Researcher: The starting design is an antibody Fv against HD_1828, a UPF0125 protein from Haemophilus ducreyi.

Target: MVSESSQIVVEIIYAYPDQYFLKKISLDQPTTIQNVILQSGILAKYTEIDLRINKVGIFSRPAKLTDYVAHGDRIEIYRPLVADPKEIRRKRAAEQAQKA

Starting design: VH: QVQLLESGAVLARPGTSVKISCKASGFSISDYDIHWVKQRPGQGLEWIGGNEKKLGKTMYDPKFQGRVTITADTSTSTVFMELSSLRSEDTAVYYCARTEHLSLAYWGQGTLVTVSS VL: DIQMTQSPSSLSASVGDRVTITCKASQDVLLLLSWYQQKPEKAPKSLIYYIINLHDGVPSRFSGSGSGTDYTLTISSLQPEDFATYYCLQSAESPYTFGGGTKVEIK

The predicted pose of the binder on its target:
């Protein structure tokens, strides 16, 4: 369709076992996965994310931080195999607070 | 509040070793990475090494390989850097720093090491 | 190793000037680019992490930008307390490497 034009809308998700972050982002120019991650504010919010370790993907398929996004993409940041003990304690505290 | 207090200045002879301490307060050193940075007089910053808990290892700049050892004592909340086989080019200020957002967010005051014969 | 080429090595500017400092990396640093300020005989102070994010307490006249291999620190209106040396750091690949520094001096 010719109207895919001037604005691209994507989602970014970061999932825990007990909760997740999901945000829609509108983009007015061609944008890479890494720039979507920067603009989302997710890295400032979740200090445990380390892009050397946390892999990324689109629709559950691996992707590179330098890949450009397309309209309707869902950018996924995956949790690493080895869990940070402080992160586990933080997640449990957040899970308990949300159940209240 | 987060603070890093380093040990006092050292005067050392070539060929000896120095062990610098970095005492942490306001956080647990078991939860955070501490890195070390060198600065020669009038020169720029140079990364030495640091613990990387998410990578499961301590990493070192190969330029210092075999001469630098980073250790920790959680009972005293202190991280140490030992530099062996000292040379005149090791004369520098040595900083410890705690990482946050994969950057060196909080810094110690620096420890001057002077190597002279 | 990732080489960080910082420019200029020094500059002279007046209060109120817009100052731009650049770092060029020999390869992509995966967003892991940070900026530091150091005044004489003081420890460095963290300014920016993840290319664009200001550390707490850093004035909004500081900003970061860039992508791929080219990164910029901008001071929109230079203040007297901003005369210092500035460094970039990549932490994407060991050994982590600083740029050579940019000394900002009063004109």
């Amino acid at each position: 369709m010719v109207s895919e034009s001037s604005q691209i809308v994507v989602e970014i998700i970061y999932a825990y076992p007990d909760q997740y972050f999901l945000k829609k982002i509108s983009l007015d120019q061609p944008t890479t996965i890494q720039n979507v991650i920067l603009q989302s504010g997710i890295l400032a919010k979740y200090t445990e994310i380390d892009l050397r370790i946390n892999k990324v993907g689109i629709f559950s398929r691996p992707a590179k931080l330098t890949d450009y996004v397309a309209h309707g993409d869902r950018i996924e940041i995956y949790r690493p195999l080895v869990a940070d003990p402080k992160e586990i304690r933080r997640k449990r505290a957040a899970e308990q607070a949300q159940k209240a | 509040q987060v603070q890093l207090l380093e040990s006092g200045a050292v005067l050392a002879r070539p060929g000896t070793s120095v062990k610098i301490s970095c005492k942490a307060s306001g956080f647990s050193i078991s939860d955070y990475d501490i890195h070390w940075v060198k600065q020669r007089p009038g020169q720029g910053l140079e990364w030495i090494g640091g613990n990387e808990k998410k990578l499961g290892k301590t990493m070192y700049d190969p330029k210092f390989q075999g001469r630098v050892t980073i250790t920790a004592d959680t009972s005293t909340s202190t991280v140490f850097m030992e530099l062996s086989s000292l040379r005149s080019e090791d004369t520098a200020v040595y900083y410890c720093a705690r990482t946050e957002h994969l950057s060196l967010a909080y810094w110690g005051q620096g420890t001057l090491v002077t190597v002279s014969s | 190793d990732i080489q960080m080429t910082q420019s200029p090595s020094s500059l002279s500017a007046s209060v109120g000037d817009r100052v731009t400092i650049t770092c060029k990396a020999s390869q992509d640093v995966l967003l892991l680019l940070s900026w530091y300020q150091q005044k004489p005989e003081k420890a460095p102070k963290s300014l920016i992490y993840y290319i664009i994010n200001l550390h707490d307490g850093v004035p909004s006249r500081f900003s970061g930008s860039g992508s791929g291999t080219d990164y910029t620190l901008t001071i929109s209106s230079l203040q007297p307390e901003d005369f210092a040396t500035y460094y970039c750091l990549q932490s994407a690949e060991s050994p982590y490497t600083f740029g050579g520094g940019t000394k900002v001096e009063i004109k």

How does it sit?

Modeller: All structures and binding effects here are computed, not measured. Numbering is sequential along each chain; H: and L: mark the heavy and light chains, and unprefixed residues are the target's.

L:Leu31, L:Ile51 and L:Ile52 gather around helical Leu38. L:Tyr50 rests on Leu43 and hydrogen-bonds to the Ile49 backbone. In the adjoining loop, Arg52 forms a salt bridge with H:Glu52, hydrogen-bonds to L:Tyr96, and touches L:Leu32 and H:Leu102. Each variant is compared with the template, the best design so far.

Researcher: Is the L:Y49L + L:Y96T variant predicted to bind less well than the template?

Modeller: Yes, far less well, with no reliable pose. L:Tyr49 lay against Ala44 and L:Tyr96 bonded to Arg52. The shorter replacements may not reach, though either swap could be responsible.

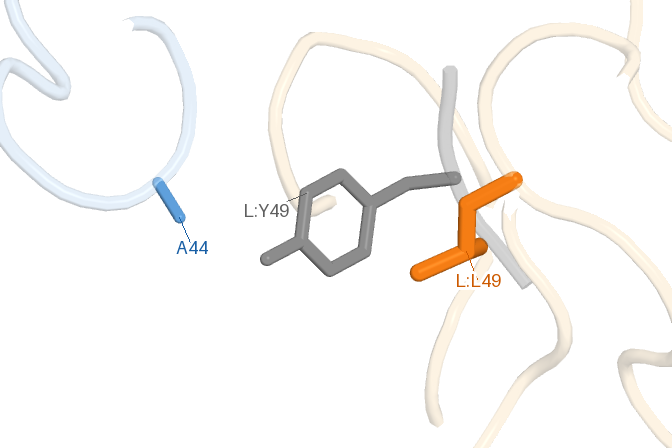
L:Y49L near Ala44, with the old side chain gray, the new one orange and target residues blue. These views use one predicted model apiece and draw its polar contacts as dashes; the text goes by what most predictions agree on, which may be fewer bonds.

Researcher: With L:I51K, should we expect improvement?

Modeller: No, expect a decline, and an uncertain pose. L:Ile51 packed against Leu38, a greasy neighbour that probably suits lysine's charge poorly.

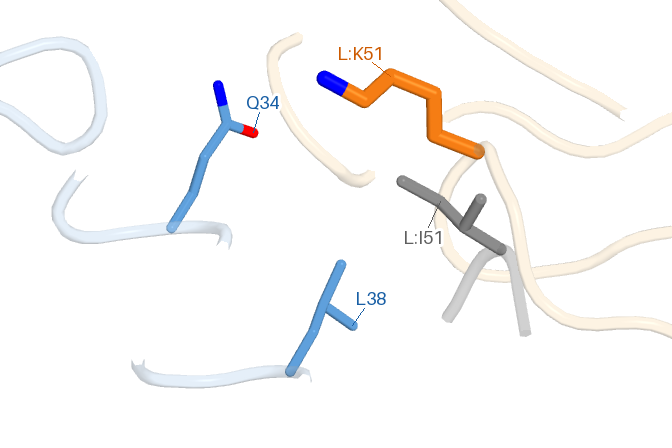
L:I51K beside Gln34 and Leu38.

Researcher: Which direction does predicted binding move with L:I52P?

Modeller: Sharply downward. L:Ile52 also covered Leu38, and the variant finds no convincing placement. Proline restricts the backbone and may distort CDR-L2.

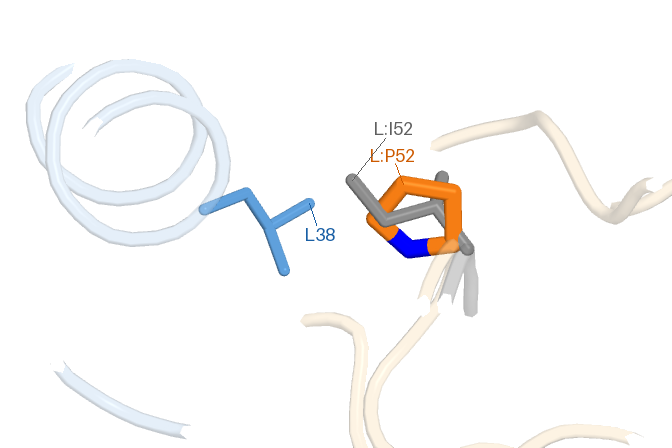
L:I52P near Leu38, with the variant overlaid on the template's pose.

Researcher: Does H:T99I + L:S91N gain or lose predicted affinity?

Modeller: It gains, and becomes the template. L:Ser91 only grazed Arg52, whereas L:Asn91 hydrogen-bonds to it through its own backbone. H:99 makes no lasting contact as either residue. The pose shifts, bringing L:Leu30 onto Leu51 and Arg52 and L:Leu31 onto Ile37, while H:His101 loses its bond to the Leu43 backbone and L:Tyr49 leaves Ala44. Neither swap can take sole credit.

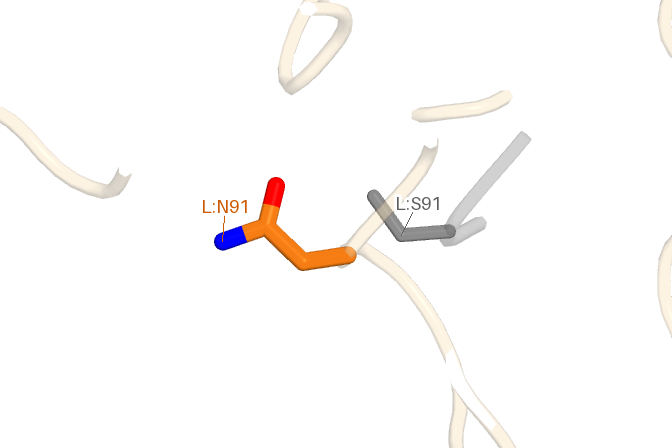
L:S91N, with no target residue near enough to draw.

Researcher: Does L:Y50G make the modelled binder stickier?

Modeller: No, much less sticky, with no dependable pose. Glycine removes the side chain that packed on Leu43 and bonded to the Ile49 backbone, suggesting that L:Tyr50 is an anchor.

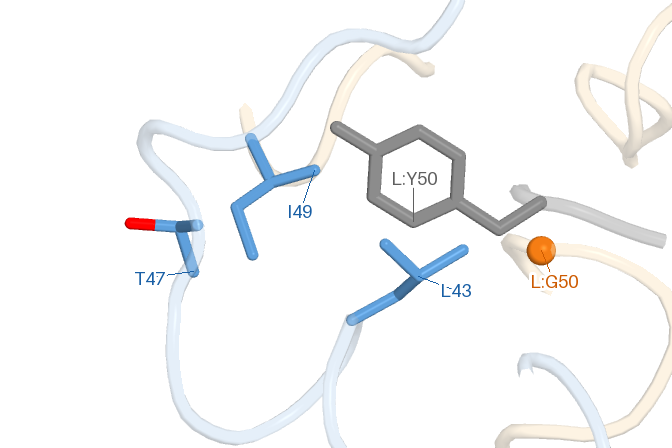
L:Y50G among Leu43, Thr47 and Ile49.

Researcher: What happens to predicted affinity with L:N91S + L:Y96F?

Modeller: It falls. Both positions lose their hydrogen bonds to Arg52 and now just brush it; phenylalanine lacks tyrosine's hydroxyl. H:Lys54 gains packing on Glu48, but L:Leu31 leaves Ile37 and Leu65, and L:Ile51 leaves Leu38. Giving up both bonds at once may be the cost.

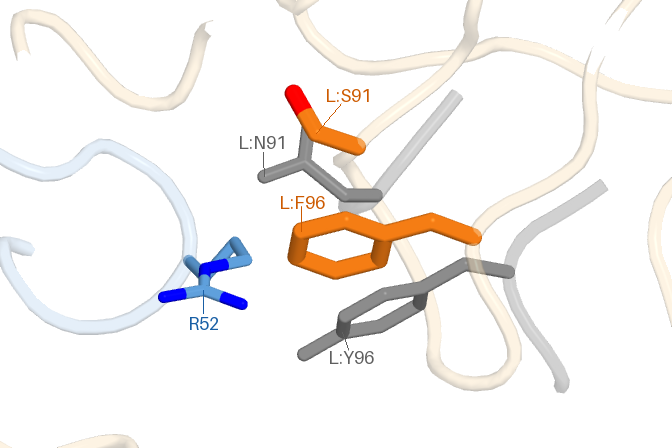
L:N91S + L:Y96F around Arg52.

Researcher: Is L:L30Q + L:I51T + L:N53S + L:Y96S expected to bind less well?

Modeller: Yes, far less well, and its placement is unresolved. L:Leu30 covered Leu51, Arg52 and Leu65, L:Ile51 met Leu38, and L:Tyr96 bonded to Arg52; L:Asn53 hardly made contact. Polar replacements plausibly strip away too much hydrophobic surface.

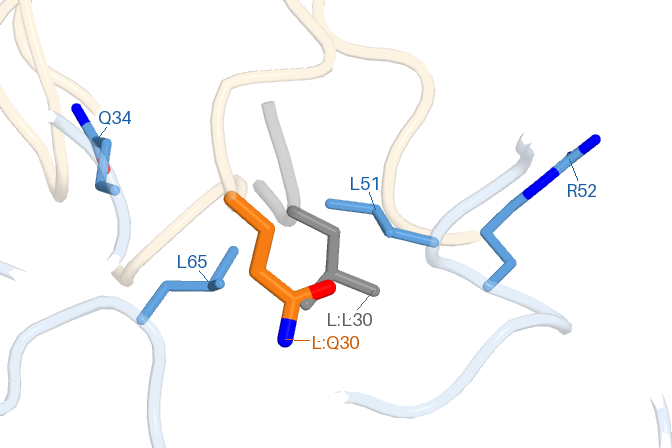
L:L30Q, overlaid on the template's pose, near Gln34, Leu51, Arg52 and Leu65.

Researcher: Should we expect L:L32F to improve the binder?

Modeller: No, expect no meaningful change, so the template stays. The ring adds Leu51 to leucine's Arg52 contact, and in a shifted pose H:His101 regains the Leu43 backbone and Ala44. But L:Leu30 comes off Leu51, Arg52 and Leu65, so gains and losses seem to cancel.

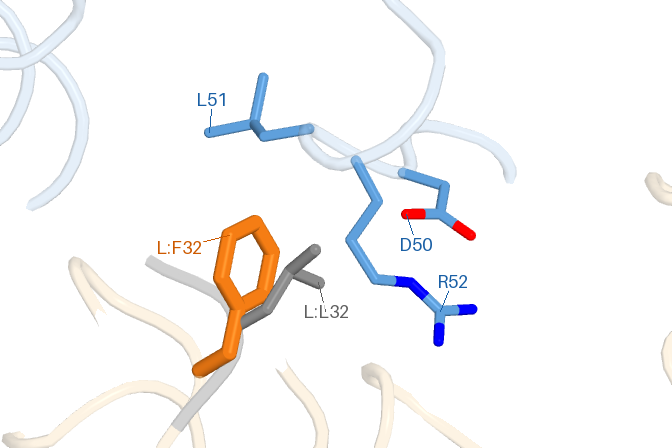
L:L32F beside Asp50, Leu51 and Arg52.

Researcher: Which way does computed binding move with H:L102A + L:D28E + L:L32P + L:A92H?

Modeller: Steeply downward, without a trustworthy pose. H:Leu102 packed on Asp50 and L:Leu32 on Arg52, while the other two positions were peripheral. Shrinking one leucine and putting proline into CDR-L1 may undo the grip on this target loop.

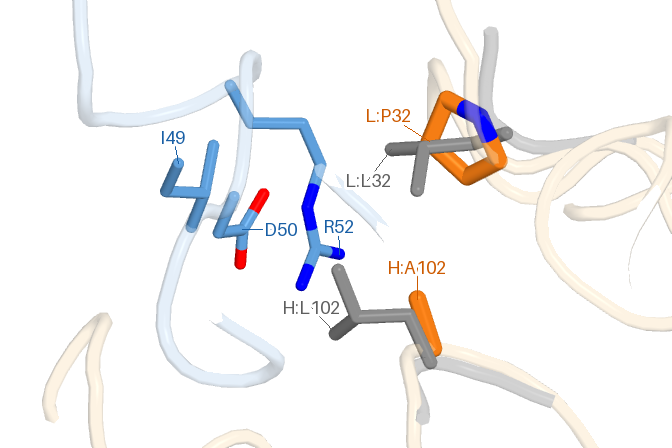
L:L32P and H:L102A, overlaid on the template's pose, near Ile49, Asp50 and Arg52.

Researcher: Does L:L30A + L:L31I + L:Y50D + L:I51P gain or lose affinity in the predictions?

Modeller: It loses heavily. L:Ala30 and L:Pro51 only skim surfaces their predecessors packed against, and L:Ile31 drops Ile37 and Leu65. L:Asp50 still touches Leu43 but lacks the bond to Ile49. The pose moves, and L:Asn91 releases Arg52. New contacts from L:Ser67 to Gln34 and Asn35 apparently cannot compensate.

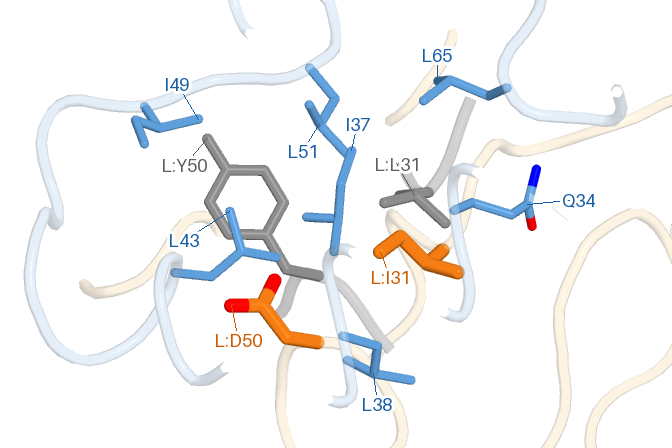
L:L31I and L:Y50D facing Ile37, Leu38, Leu43, Ile49 and Leu51.

Researcher: Is H:K54F + H:L55S + L:N91Q + L:Y96H predicted to be stickier?

Modeller: No, far less sticky, and no clear pose emerges. H:Lys54 bonded to the Glu48 backbone and shared Ile53 with H:Leu55, while both light-chain residues bonded to Arg52. Phenylalanine cannot donate lysine's hydrogen bond, and serine offers little packing, but the blame cannot be divided.

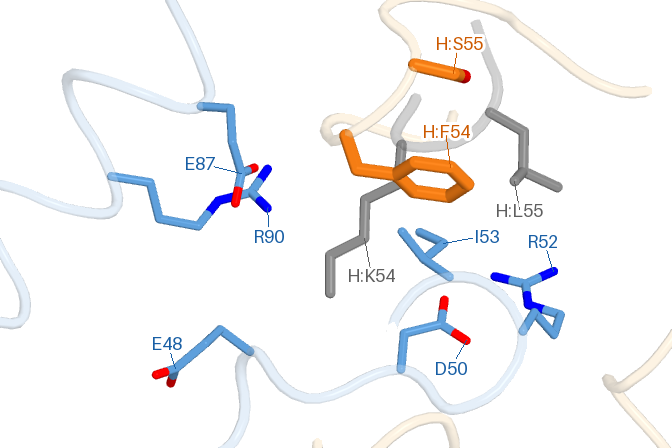
H:K54F and H:L55S near Glu48, Asp50, Arg52 and Ile53.

Researcher: What does H:L102Y + L:L32T do to modelled affinity?

Modeller: It falls sharply, leaving the pose in doubt. The leucines rested on Asp50 and Arg52, respectively. Tyrosine may crowd the loop, or threonine may cover too little of it.

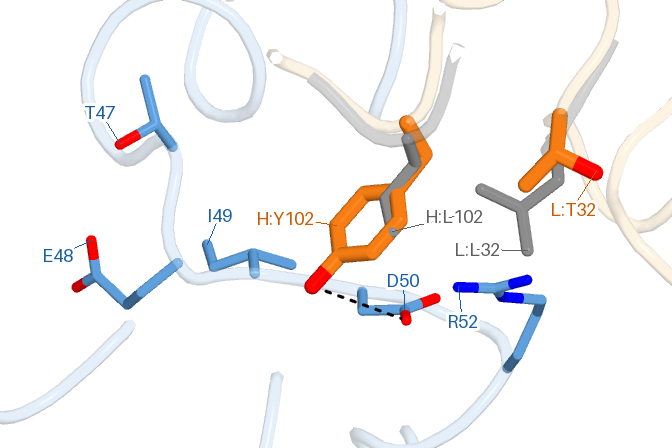
H:L102Y + L:L32T around Ile49, Asp50 and Arg52.

Researcher: Is H:H101R + H:L102N + L:L32F + L:Y96F predicted to bind less well?

Modeller: No, it binds better in the model and becomes the template. H:Arg101 keeps histidine's Thr47 contact and adds a bond to the Ala44 backbone. H:Asn102 trades packing on Asp50 for packing and a hydrogen bond with Arg52, perhaps replacing the bond lost at L:96. L:Phe32 spreads across Leu51, Arg52 and Leu65 as L:Leu30 withdraws. The shifted pose also puts H:Glu52 near like-charged Asp50. L:L32F alone was neutral, so the gain probably needs other swaps in this set.

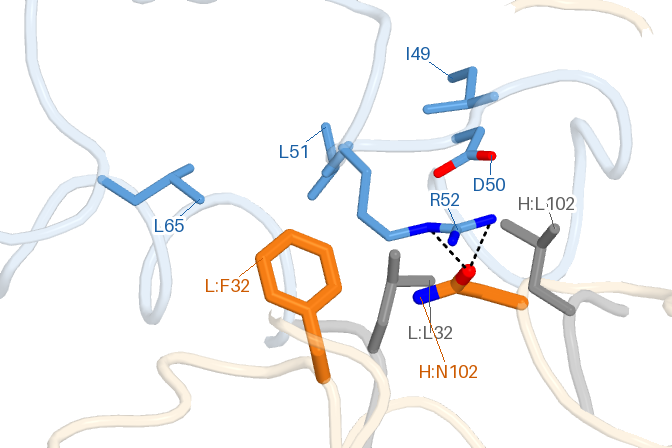
L:L32F and H:L102N beside Asp50, Leu51, Arg52 and Leu65.

Researcher: If we introduce H:I34S, should we expect improvement?

Modeller: Yes, improvement is expected, and this swap is carried forward. Neither residue steadily touches the target, so the effect is presumably indirect. H:Lys54 exchanges its Glu48 backbone bond for packing and a salt bridge with Asp50, while H:Asn102 stops packing on Arg52. The contacts do not explain how serine brings this about.

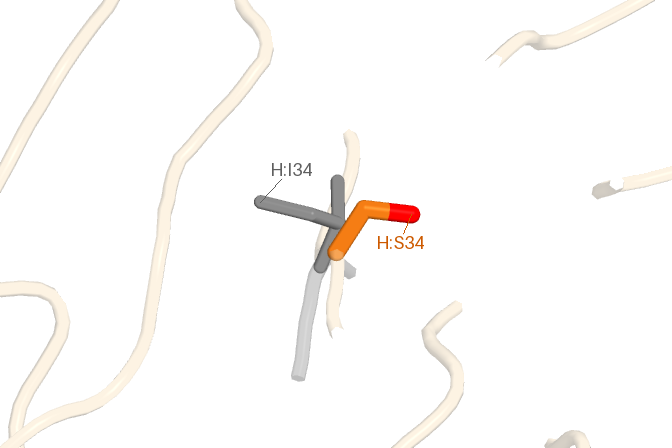
H:I34S, with no target residue close enough to show.

Researcher: Which direction does predicted binding take with H:R98G + L:N53L?

Modeller: Downward. L:Leu53 packs on Leu43, where asparagine only grazed Leu38 and Ala44, and L:Tyr50 regains its Ile49 bond. However, H:Lys54 loses Asp50, salt bridge included. H:98 has no steady target contact either way, but glycine there might loosen CDR-H3.

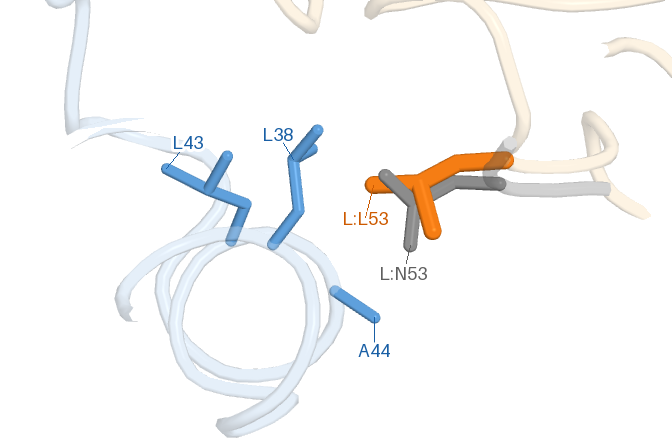
L:N53L near Leu38, Leu43 and Ala44.

Researcher: Does H:R101Y + H:N102S + L:Y50D + L:I52G gain or lose computed affinity?

Modeller: It loses greatly, with no credible pose. H:Arg101 held Ala44 and Thr47, L:Tyr50 held Leu43 and the Leu51 backbone, and L:Ile52 covered Leu38; H:Asn102 made only glancing contact. Replacing several anchors together probably leaves too little support.

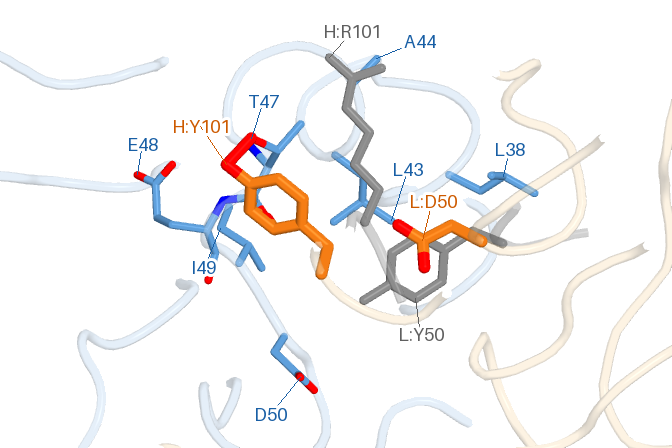
L:Y50D and H:R101Y near Leu43, Ala44, Thr47 and Ile49.

Researcher: Which design is best overall?

Modeller: The one carrying H:I34S + H:T99I + H:H101R + H:L102N + L:L32F + L:S91N + L:Y96F. It is predicted to bind far better than the start, with a confidently modelled interface.

Final design: VH: QVQLLESGAVLARPGTSVKISCKASGFSISDYDSHWVKQRPGQGLEWIGGNEKKLGKTMYDPKFQGRVTITADTSTSTVFMELSSLRSEDTAVYYCARIERNSLAYWGQGTLVTVSS VL: DIQMTQSPSSLSASVGDRVTITCKASQDVLLFLSWYQQKPEKAPKSLIYYIINLHDGVPSRFSGSGSGTDYTLTISSLQPEDFATYYCLQNAESPFTFGGGTKVEIK

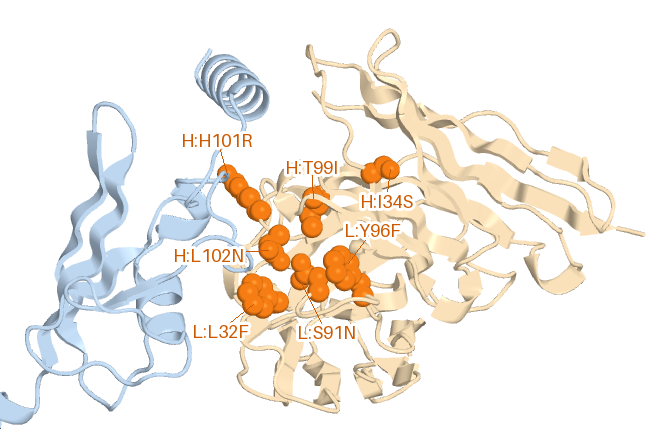
The final complex, target pale blue and binder pale orange, with side chains that differ from the start as orange spheres.

Researcher: What does this target want from a binder?

Modeller: The predictions favor hydrophobic cover on Leu38, Leu43 and Leu51: aliphatic side chains at L:31, L:51 and L:52, a tyrosine at L:50 that also bonds to the target's backbone, and leucine or phenylalanine at L:32 against Arg52.

They also favor complementary charges along the loop, with H:Glu52 pairing with Arg52 and H:Lys54 with Asp50. H:Leu55 covers Ile53, and H:Arg101 reaches Thr47 and the Ala44 backbone. Arg52's hydrogen-bond partners seem able to vary, since L:Phe96 is tolerated in a combination that includes H:Asn102.

They disfavor charge at L:51, proline at L:52 and loss of the L:50 ring. Making several packing residues smaller or more polar at once also fares badly, though those variants leave individual positions unresolved.